# Side-chain substitutions in a minibinder against an Actinomadura SWIM-type domain-containing protein

The binder covered a patch of strands and adjoining loops on a SWIM-type domain-containing protein from Actinomadura. The strands offered valine, leucine and threonine side chains, while one loop presented a phenylalanine between an arginine and a proline. An aspartate and a glutamate added negative charge to this surface.

Target sequence: MTKATTSKTANCRRCHALLTNPRHVAERITPHCRRKEREEAAQRAARHEAAVTAAVDAVDTTAFKDPQAAKDKAVQLILDEAIVPTRFPGVYLANSSDGVSTYLTDTVENSCTCPAGTRLGRCNHKVAGAALDLLEDNVLGLAA

Starting binder, 88 residues: MSREEIIAEILRTVSRIVEMGRKRFNREVERQKPNTPEKLEMLDDLYMILAIVVGSNYRDPEYKRIAMDSLNRLVEEMRQEILRRGDQ

Computed backbone of the complex, before any changes:
């Protein structure tokens, strides 16, 4: 009879198989299920990156000198979580590349407080924000 | 630029940022039709967003203080307007 605080066995949190190896008991998972969790996480990350890339590709970047570079930077901003939504739809907080400054990006008003957005009227943050709008619309199904 | 010219530019920049926020706040109020407590919660959320943006623009402690004081004053005006309308 084992004490409640010192368990020699457990069940895998994923497949419920009996665990007797102390390492597997401590982690509460079989090696097989741990491997499957890692594979599934990698698949989720790959699907997320593909969805982000597709959303960014749909944004009109013809005004940029190098449209593909603008798209690549927008993808990176989103994947790095350097641009995040606020409670206000279409309003995002975006970090500068050195992380020191934070900018306000508004996709409905098509504006950004970053230097490029203020001076030129275009910036990678607005590309990223427009892509995030597309991703949110797909999740909510508002196109119907 | 003189100190006075720098301060005037700070005040113009804060006003522009607040006006961007005010436009979005008003649009959300029209969409959601919130009651007075809900409007005040939305304004608090807007303030936190604007404070991050405005505060990040300035490293000099005096310029940052001037910018934040201006932001606080403008947002407080919005708060008082909400409260007046709520009193009917």
């Amino acid at each position: 009879m084992t004490k409640a605080t010192t368990s020699k066995t457990a069940n895998c949190r994923r497949c419920h198989a009996l665990l007797t190896n102390p390492r597997h008991v401590a982690e509460r998972i079989t090696p097989h299920c741990r491997r499957k969790e890692r594979e599934e996480a990698a698949q989720r990350a790959a699907r997320h990156e593909a969805a982000v890339t597709a959303a960014v590709d749909a944004v009109d970047t013809t005004a940029f000198k190098d449209p593909q570079a603008a798209k690549d930077k927008a993808v990176q901003l989103i994947l790095d979580e350097a641009i995040v939504p606020t409670r206000f739809p279409g309003v995002y907080l975006a970090n500068s590349s050195d992380g020191v400054s934070t900018y306000l990006t508004d996709t409905v008003e098509n504006s950004c407080t970053c230097p490029a957005g203020t001076r030129l009227g275009r910036c990678n943050h607005k590309v990223a924000g427009a892509a995030l709008d597309l991703l949110e619309d797909n999740v909510l199904g508002l196109a119907a | 630029m003189s100190r006075e010219e720098i301060i005037a530019e700070i005040l113009r920049t804060v006003s522009r940022i607040v006006e961007m926020g005010r436009k979005r706040f008003n649009r959300e109020v029209e969409r959601q039709k919130p009651n007075t407590p809900e409007k005040l919660e939305m304004l608090d959320d807007l303030y936190m967003i604007l404070a991050i943006v405005v505060g990040s623009n300035y490293r000099d402690p005096e310029y940052k203080r001037i910018a934040m004081d201006s932001l606080n004053r403008l947002v407080e005006e919005m708060r008082q307007e909400i409260l007046r309308r709520g009193d009917q």

All structures and effects on binding described here were computed, so they are plausible estimates and not measurements.

Two binder helices formed most of the starting interface. On helix 1, M20 lay against target L104 and T113, while R24 and R27 formed salt bridges with target D106 and E109, respectively. On helix 2, D45 paired with target R87, L46 and I49 met target F88, and I52, V53 and S56 covered the target stretch from S101 to L104. Each variant was made from, and compared with, the best design so far, called the reference.

## M20T+S56T

The prediction suggested that M20T+S56T might render the binder far less potent at binding the target than the reference, here the starting design. Binder M20 had reached target L104 and T113, while binder S56 had rested against target S101 and T102 and hydrogen-bonded to the T102 backbone. The variant could not be placed reliably on the target, so its contacts were unknown.

Threonine is shorter than methionine, bulkier than serine and, being branched at the beta carbon, a poor helix former. Either substitution could have disturbed the fit, and neither was kept.

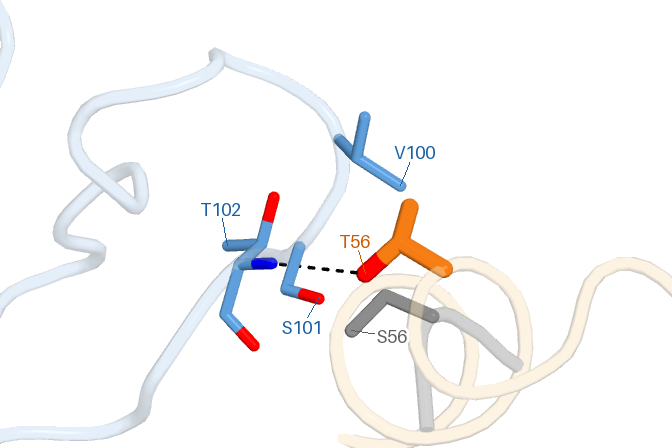
Binder S56T near target V100, S101 and T102, with the old side chain in gray, the new one in orange and target residues in blue. Throughout, dashed lines are the polar contacts of just the one model drawn; a bond that most other predictions lack is treated as absent in the text.

## D45N

Carrying D45N, the binder was predicted to bind worse than the reference. From helix 2, D45 had lain against target R87 and formed a salt bridge with it, whereas N45 only grazed target R87 and F88. Asparagine has nearly the shape of aspartate but no charge, so the lost electrostatic pairing was the likeliest cause. D45 was retained.

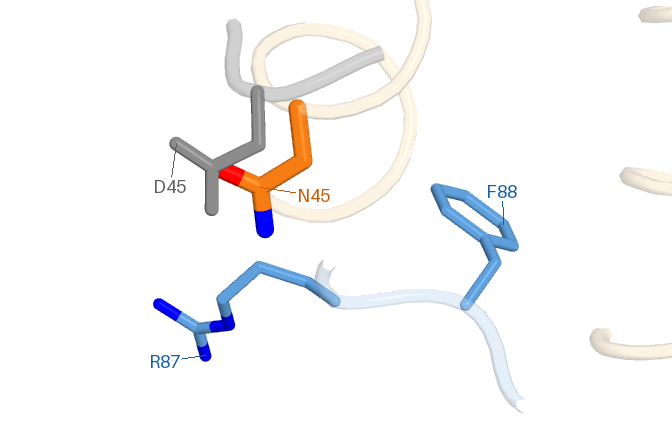
Binder D45N beside target R87 and F88.

## D45E+R59V

Computed binding after D45E+R59V was worse than that of the reference. Binder E45, longer than aspartate by a methylene group, preserved the salt bridge to target R87. In the loop after helix 2, R59 had leaned on target V100, but V59 found no consistent partner. Binder M20 also gained contact with target S111.

The more flexible glutamate may have cost more to hold in place, or valine may have suited the loop poorly. The paired substitutions could not distinguish these explanations, and both were dropped.

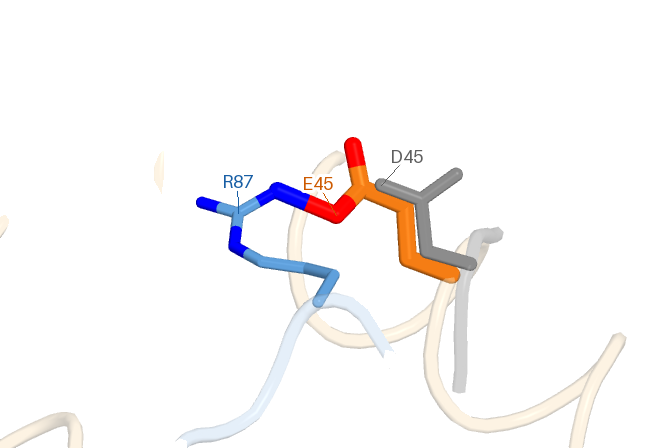
Binder D45E with target R87.

## E30R+I49M

Against the target, the E30R+I49M form was predicted to perform worse than the reference. Position 30, on helix 1, had no stable target contact with either charge. On helix 2, M49 met target T86 and F88 as isoleucine had. Binder I17 additionally reached target T113, and binder M20 reached target S111 and C112.

These contacts did not explain the decline, a reminder that touching more residues need not mean fitting better. The reference was unchanged.

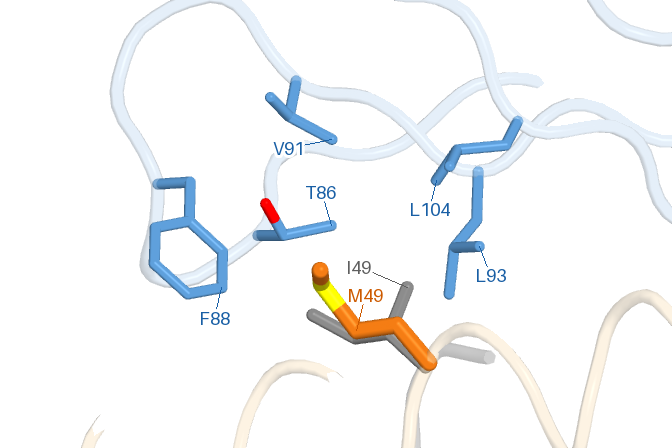
Binder I49M among target T86, F88, V91, L93 and L104.

## M42I

Relative to the reference, M42I was predicted to make the design a better binder. Methionine at this helix 2 position had only skimmed target R87 and F88, whereas isoleucine settled against F88. Binder D45 also came into contact with that ring, and binder M20 with target S111.

Isoleucine is hydrophobic like methionine but has fewer rotatable bonds, and it plausibly offered the aromatic ring a firmer surface. M42I was carried forward in the new reference.

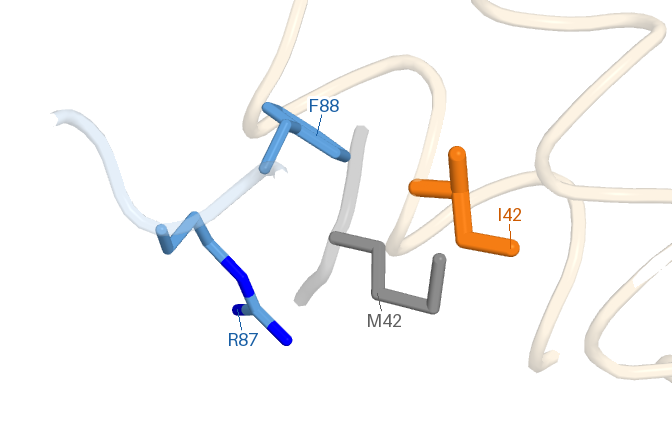
Binder M42I next to target R87 and F88.

## M20N+L46M

In the prediction, M20N+L46M rendered the binder far less potent at binding the target than the reference. Binder M20 had covered target L104, S111 and T113, and binder L46 had flanked target F88. No dependable arrangement of the complex emerged for the variant, which was discarded.

Both this variant and M20T+S56T put a short polar residue in place of M20, suggesting that its long nonpolar side chain mattered. Each included a second substitution, however, so position 20 was not isolated as the cause.

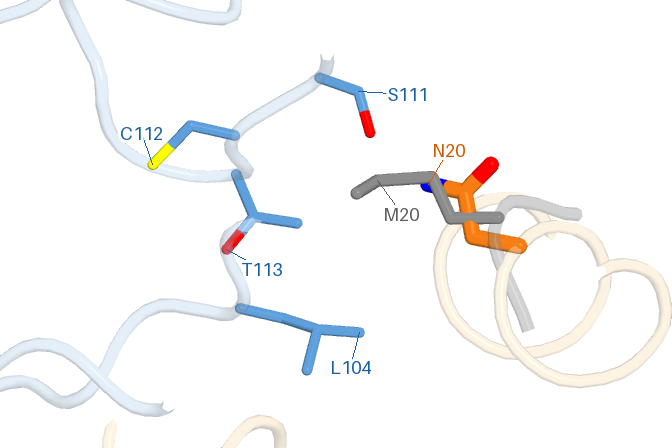
Binder M20N with target L104, S111, C112 and T113.

## L50W

With L50W, the binder was expected to bind far worse than the reference. Leucine at this helix 2 position made only glancing contact with target L104, and tryptophan did no more. The difference appeared on helix 1, where binder M20 lost its contact with target L104.

The large indole ring may have crowded its neighbours and shifted the way the helices met the target strand. A residue at the margin of an interface can thus matter indirectly. L50 was retained.

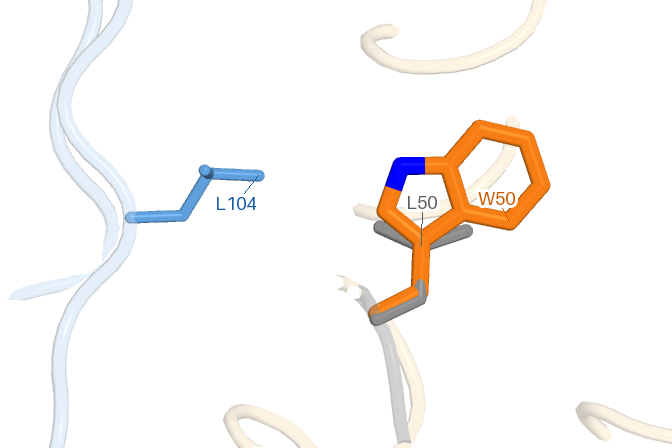
Binder L50W near target L104.

## D45W+I52M

Modelled binding after D45W+I52M was far worse than that of the reference. Binder W45 still lay against target R87 and F88 but could not form the salt bridge. Farther along helix 2, I52 had contacted target T102, whereas M52 met target L93 instead.

The outcome agreed with D45N in pointing to a need for negative charge at position 45. The larger penalty could have come from the bulk of tryptophan, the altered contact at position 52, or both. Neither substitution was kept.

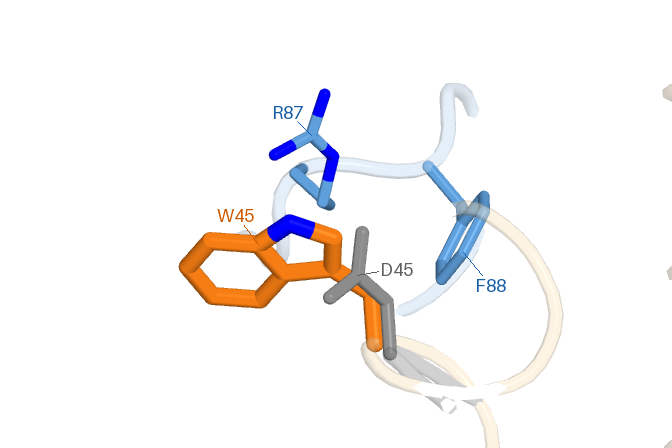
Binder D45W beside target R87 and F88.

## R16Q+R24I

Against the target, the R16Q+R24I form was predicted to perform far better than the reference. Both positions lay on helix 1. R16 had only brushed target T118, and Q16 had no regular partner. R24 had contacted target V91, hydrogen-bonded to the backbone of target P89 and formed a salt bridge with target D106. I24 gave up those polar interactions and nestled against target F88 and V91.

The surrounding charges also rearranged. Binder R27 moved its salt bridge from target E109 to D106, and binder K23 paired with E109, so both target acids still had partners. A nonpolar residue probably suited the F88 and V91 surface better than arginine, which is costly to withdraw from water, although a contribution from R16Q could not be excluded. Both substitutions joined M42I in the new reference.

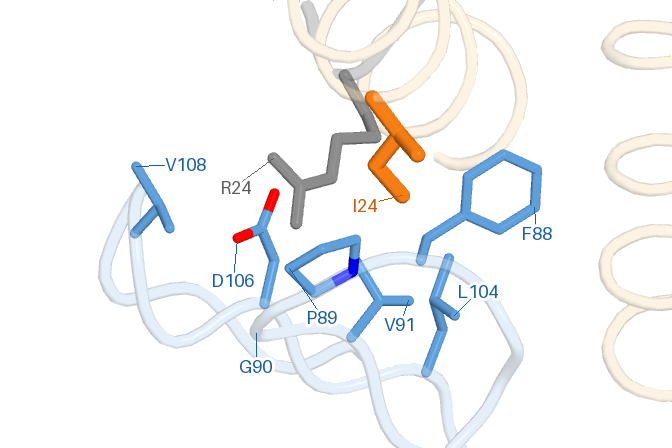
Binder R24I among target F88, P89, G90, V91, L104, D106 and V108.

## R59H

Compared with the reference, R59H was predicted to leave binding about unchanged. In the binder loop, R59 had rested on target V100, which the shorter histidine scarcely reached. That contact therefore seemed to contribute little. With no clear gain, the substitution was not adopted.

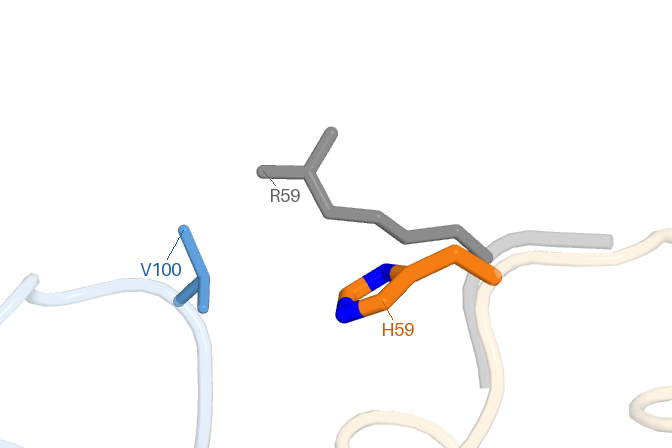
Binder R59H near target V100.

## K23E

The prediction suggested that K23E might leave the binder about as potent at binding as the reference. This charge reversal on helix 1 removed the salt bridge to target E109 and placed two acids close together. Binder R59 also lost contact with target V100.

The contacts alone would have suggested a penalty. Possibly water screened the charges at this target loop, making both attraction and repulsion weak. K23 remained in the reference.

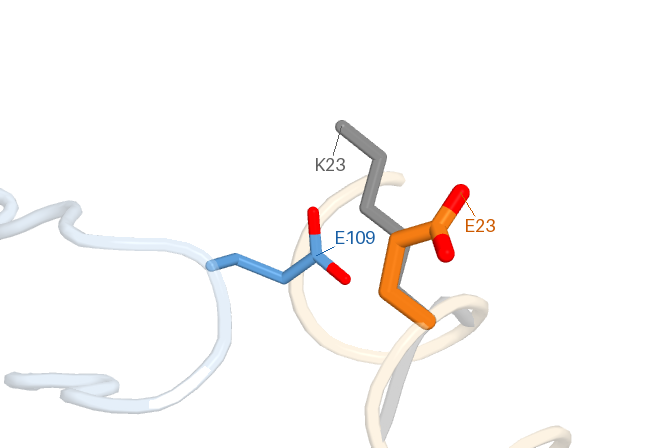
Binder K23E with target E109.

## R59N

Carrying R59N, the binder was expected to bind much like the reference. Asparagine, like histidine, kept only a faint contact with target V100. This strengthened the inference that the binder loop needed neither the length nor the charge of arginine. The substitution was not carried forward.

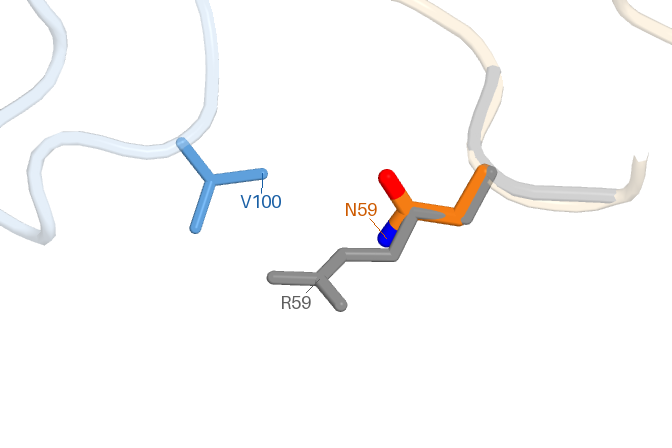
Binder R59N beside target V100.

## I24F+R59W

Predicted binding after I24F+R59W was on par with that of the reference. Binder F24 maintained contact with target F88 and V91 and extended to L104, while binder W59 lay against target V100. Binder R27 gained a hydrogen bond to the backbone of target P89. Meanwhile, binder R31 lost its contact with P89 and its proximity to the like-charged target R87, and binder I49 lost contact with target L93.

Gains and losses may have balanced. Position 24 appeared to accept an aromatic as well as an aliphatic side chain, but the reference stood.

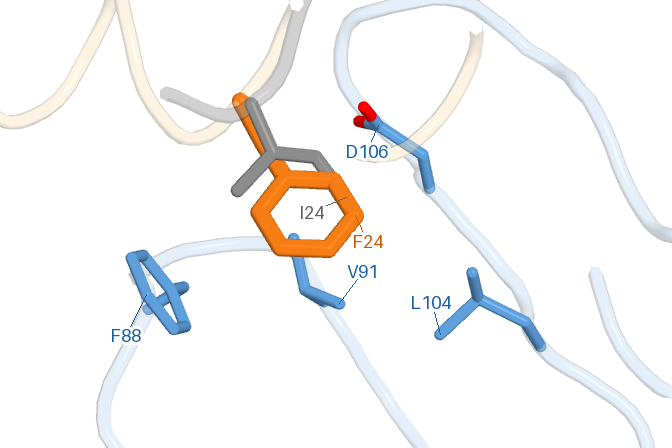
Binder I24F with target F88, V91, L104 and D106.

## I42V

Against the target, the I42V form was computed to perform on a par with the reference. Valine, one carbon smaller, still reached target F88 from helix 2. Both residues are nonpolar and beta-branched, which suggested that shape mattered more here than exact size. I42 was retained.

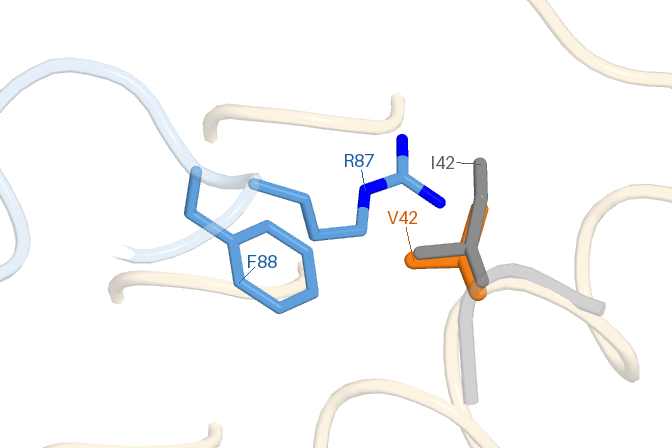
Binder I42V near target R87 and F88.

## E28N+L46Y

Relative to the reference, E28N+L46Y was predicted to leave the design a poorer binder. N28 on helix 1 and Y46 on helix 2 both stayed against target F88, but the salt bridge from binder E28 to target R87 disappeared. Other helix 1 contacts shifted too: M20 reached target T105 and D106, I24 reached target D106, K23 lost its salt bridge to target E109, and R31 withdrew from target R87 and P89.

The larger, more polar tyrosine may have fitted poorly beside F88 and displaced the neighbouring helix, though its effect could not be separated from that of E28N. Both were dropped.

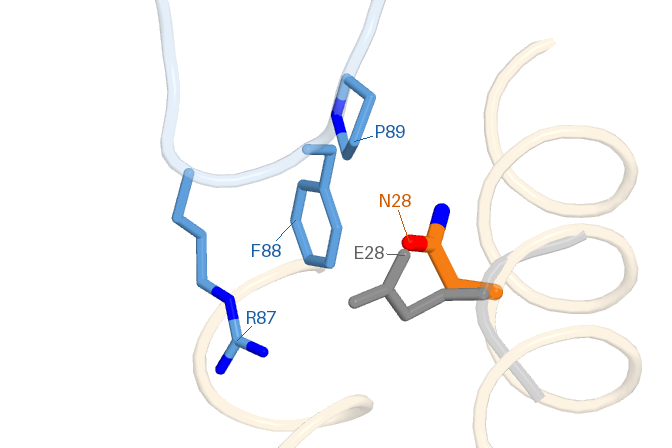
Binder E28N with target R87, F88 and P89.

## Y63Q+S70H

As modelled, Y63Q+S70H rendered the binder about as potent at binding the target as the reference. Both positions lay on helix 3 and had no persistent target contact before or after substitution, which was consistent with the outcome. Neither substitution was adopted.

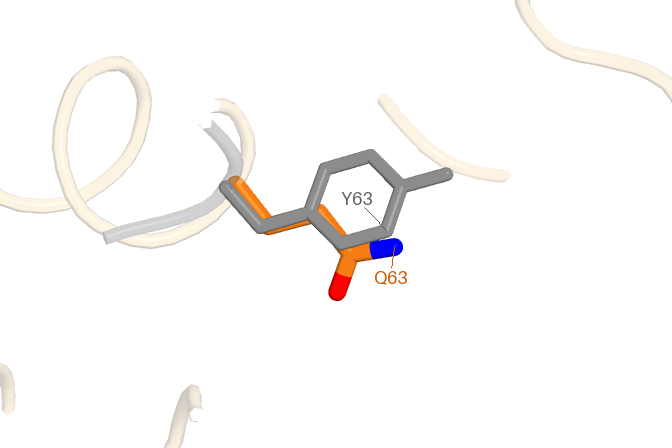
Binder Y63Q, with no target residue close enough to be drawn.

## E28W

Carrying E28W, the binder was predicted to bind like the reference. Tryptophan forfeited the salt bridge to target R87 but lay against target F88 and P89. Binder R31 was no longer near target R87, and binder D45 lost contact with target F88.

Aromatic rings pack well against proline, so the new contact, perhaps with reduced charge repulsion, may have offset the losses. An acid at position 28 thus seemed dispensable, although E28 stayed in the reference.

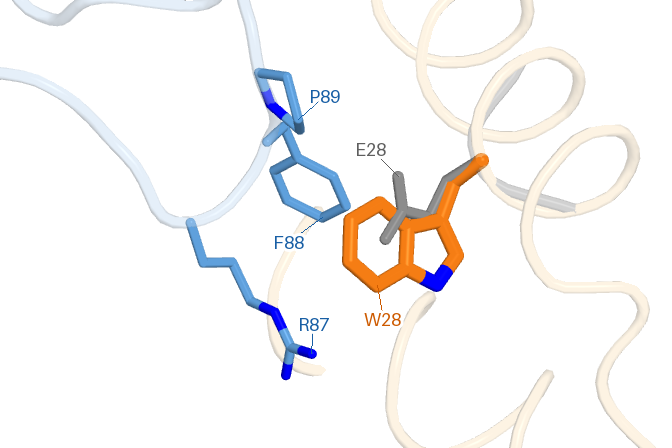
Binder E28W beside target R87, F88 and P89.

## E30A

Computed binding after E30A was on par with that of the reference. Neither glutamate nor alanine engaged the target consistently from this helix 1 position, and alanine is readily accommodated in helices. This tolerance hinted that I49M had caused the decline of E30R+I49M, although removing a charge is a milder change than reversing it. E30A was not kept.

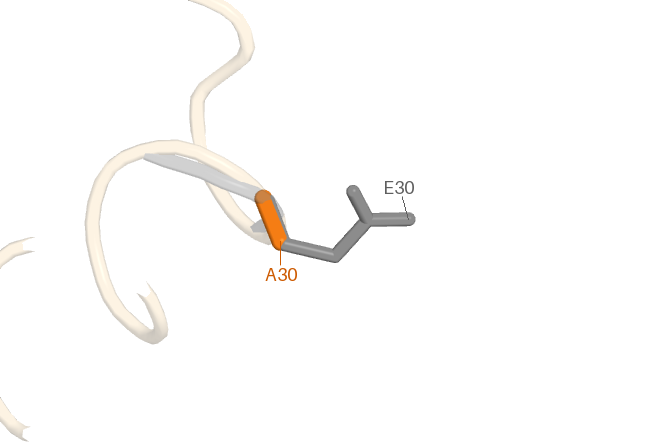
Binder E30A, with no target residue near enough to be shown.

## The final design and the target's preferences

The best design overall was R16Q+R24I+M42I. It had a confidently modelled interface and was predicted to bind far better than the starting design.

Final sequence: MSREEIIAEILRTVSQIVEMGRKIFNREVERQKPNTPEKLEILDDLYMILAIVVGSNYRDPEYKRIAMDSLNRLVEEMRQEILRRGDQ

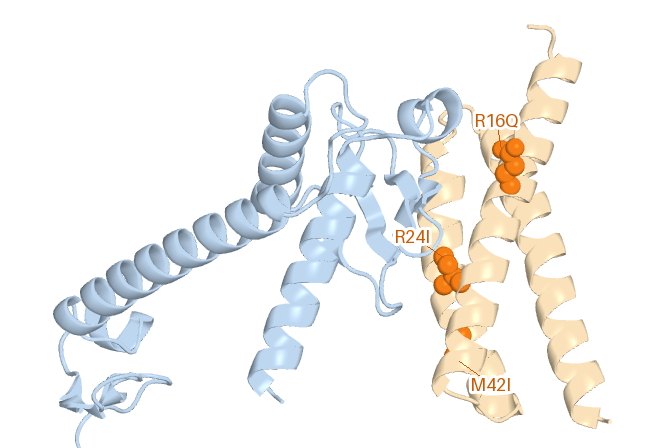
The whole final complex, with the target in pale blue, the binder in pale orange and side chains that differ from the start as orange spheres.

The predictions favored nonpolar coverage of target F88, V91 and L104. On the binder, this meant isoleucine or phenylalanine at position 24 and isoleucine or valine at 42. They also supported keeping M20, L46, I49, I52 and the hydrogen-bonding S56, although these were changed only in paired substitutions. Binder V53, against target L104, was never varied.

Among charges, the clearest predicted preference was for aspartate at binder position 45, opposite target R87. Binder R27 paired with target D106 but went untested, while the salt bridges of binder K23 and E28 appeared replaceable. Binder positions 30, 59, 63 and 70 tolerated some substitutions without gain. The predictions argued against neutralizing D45 or placing a bulky ring at position 50 and, less certainly, against short polar residues at position 20.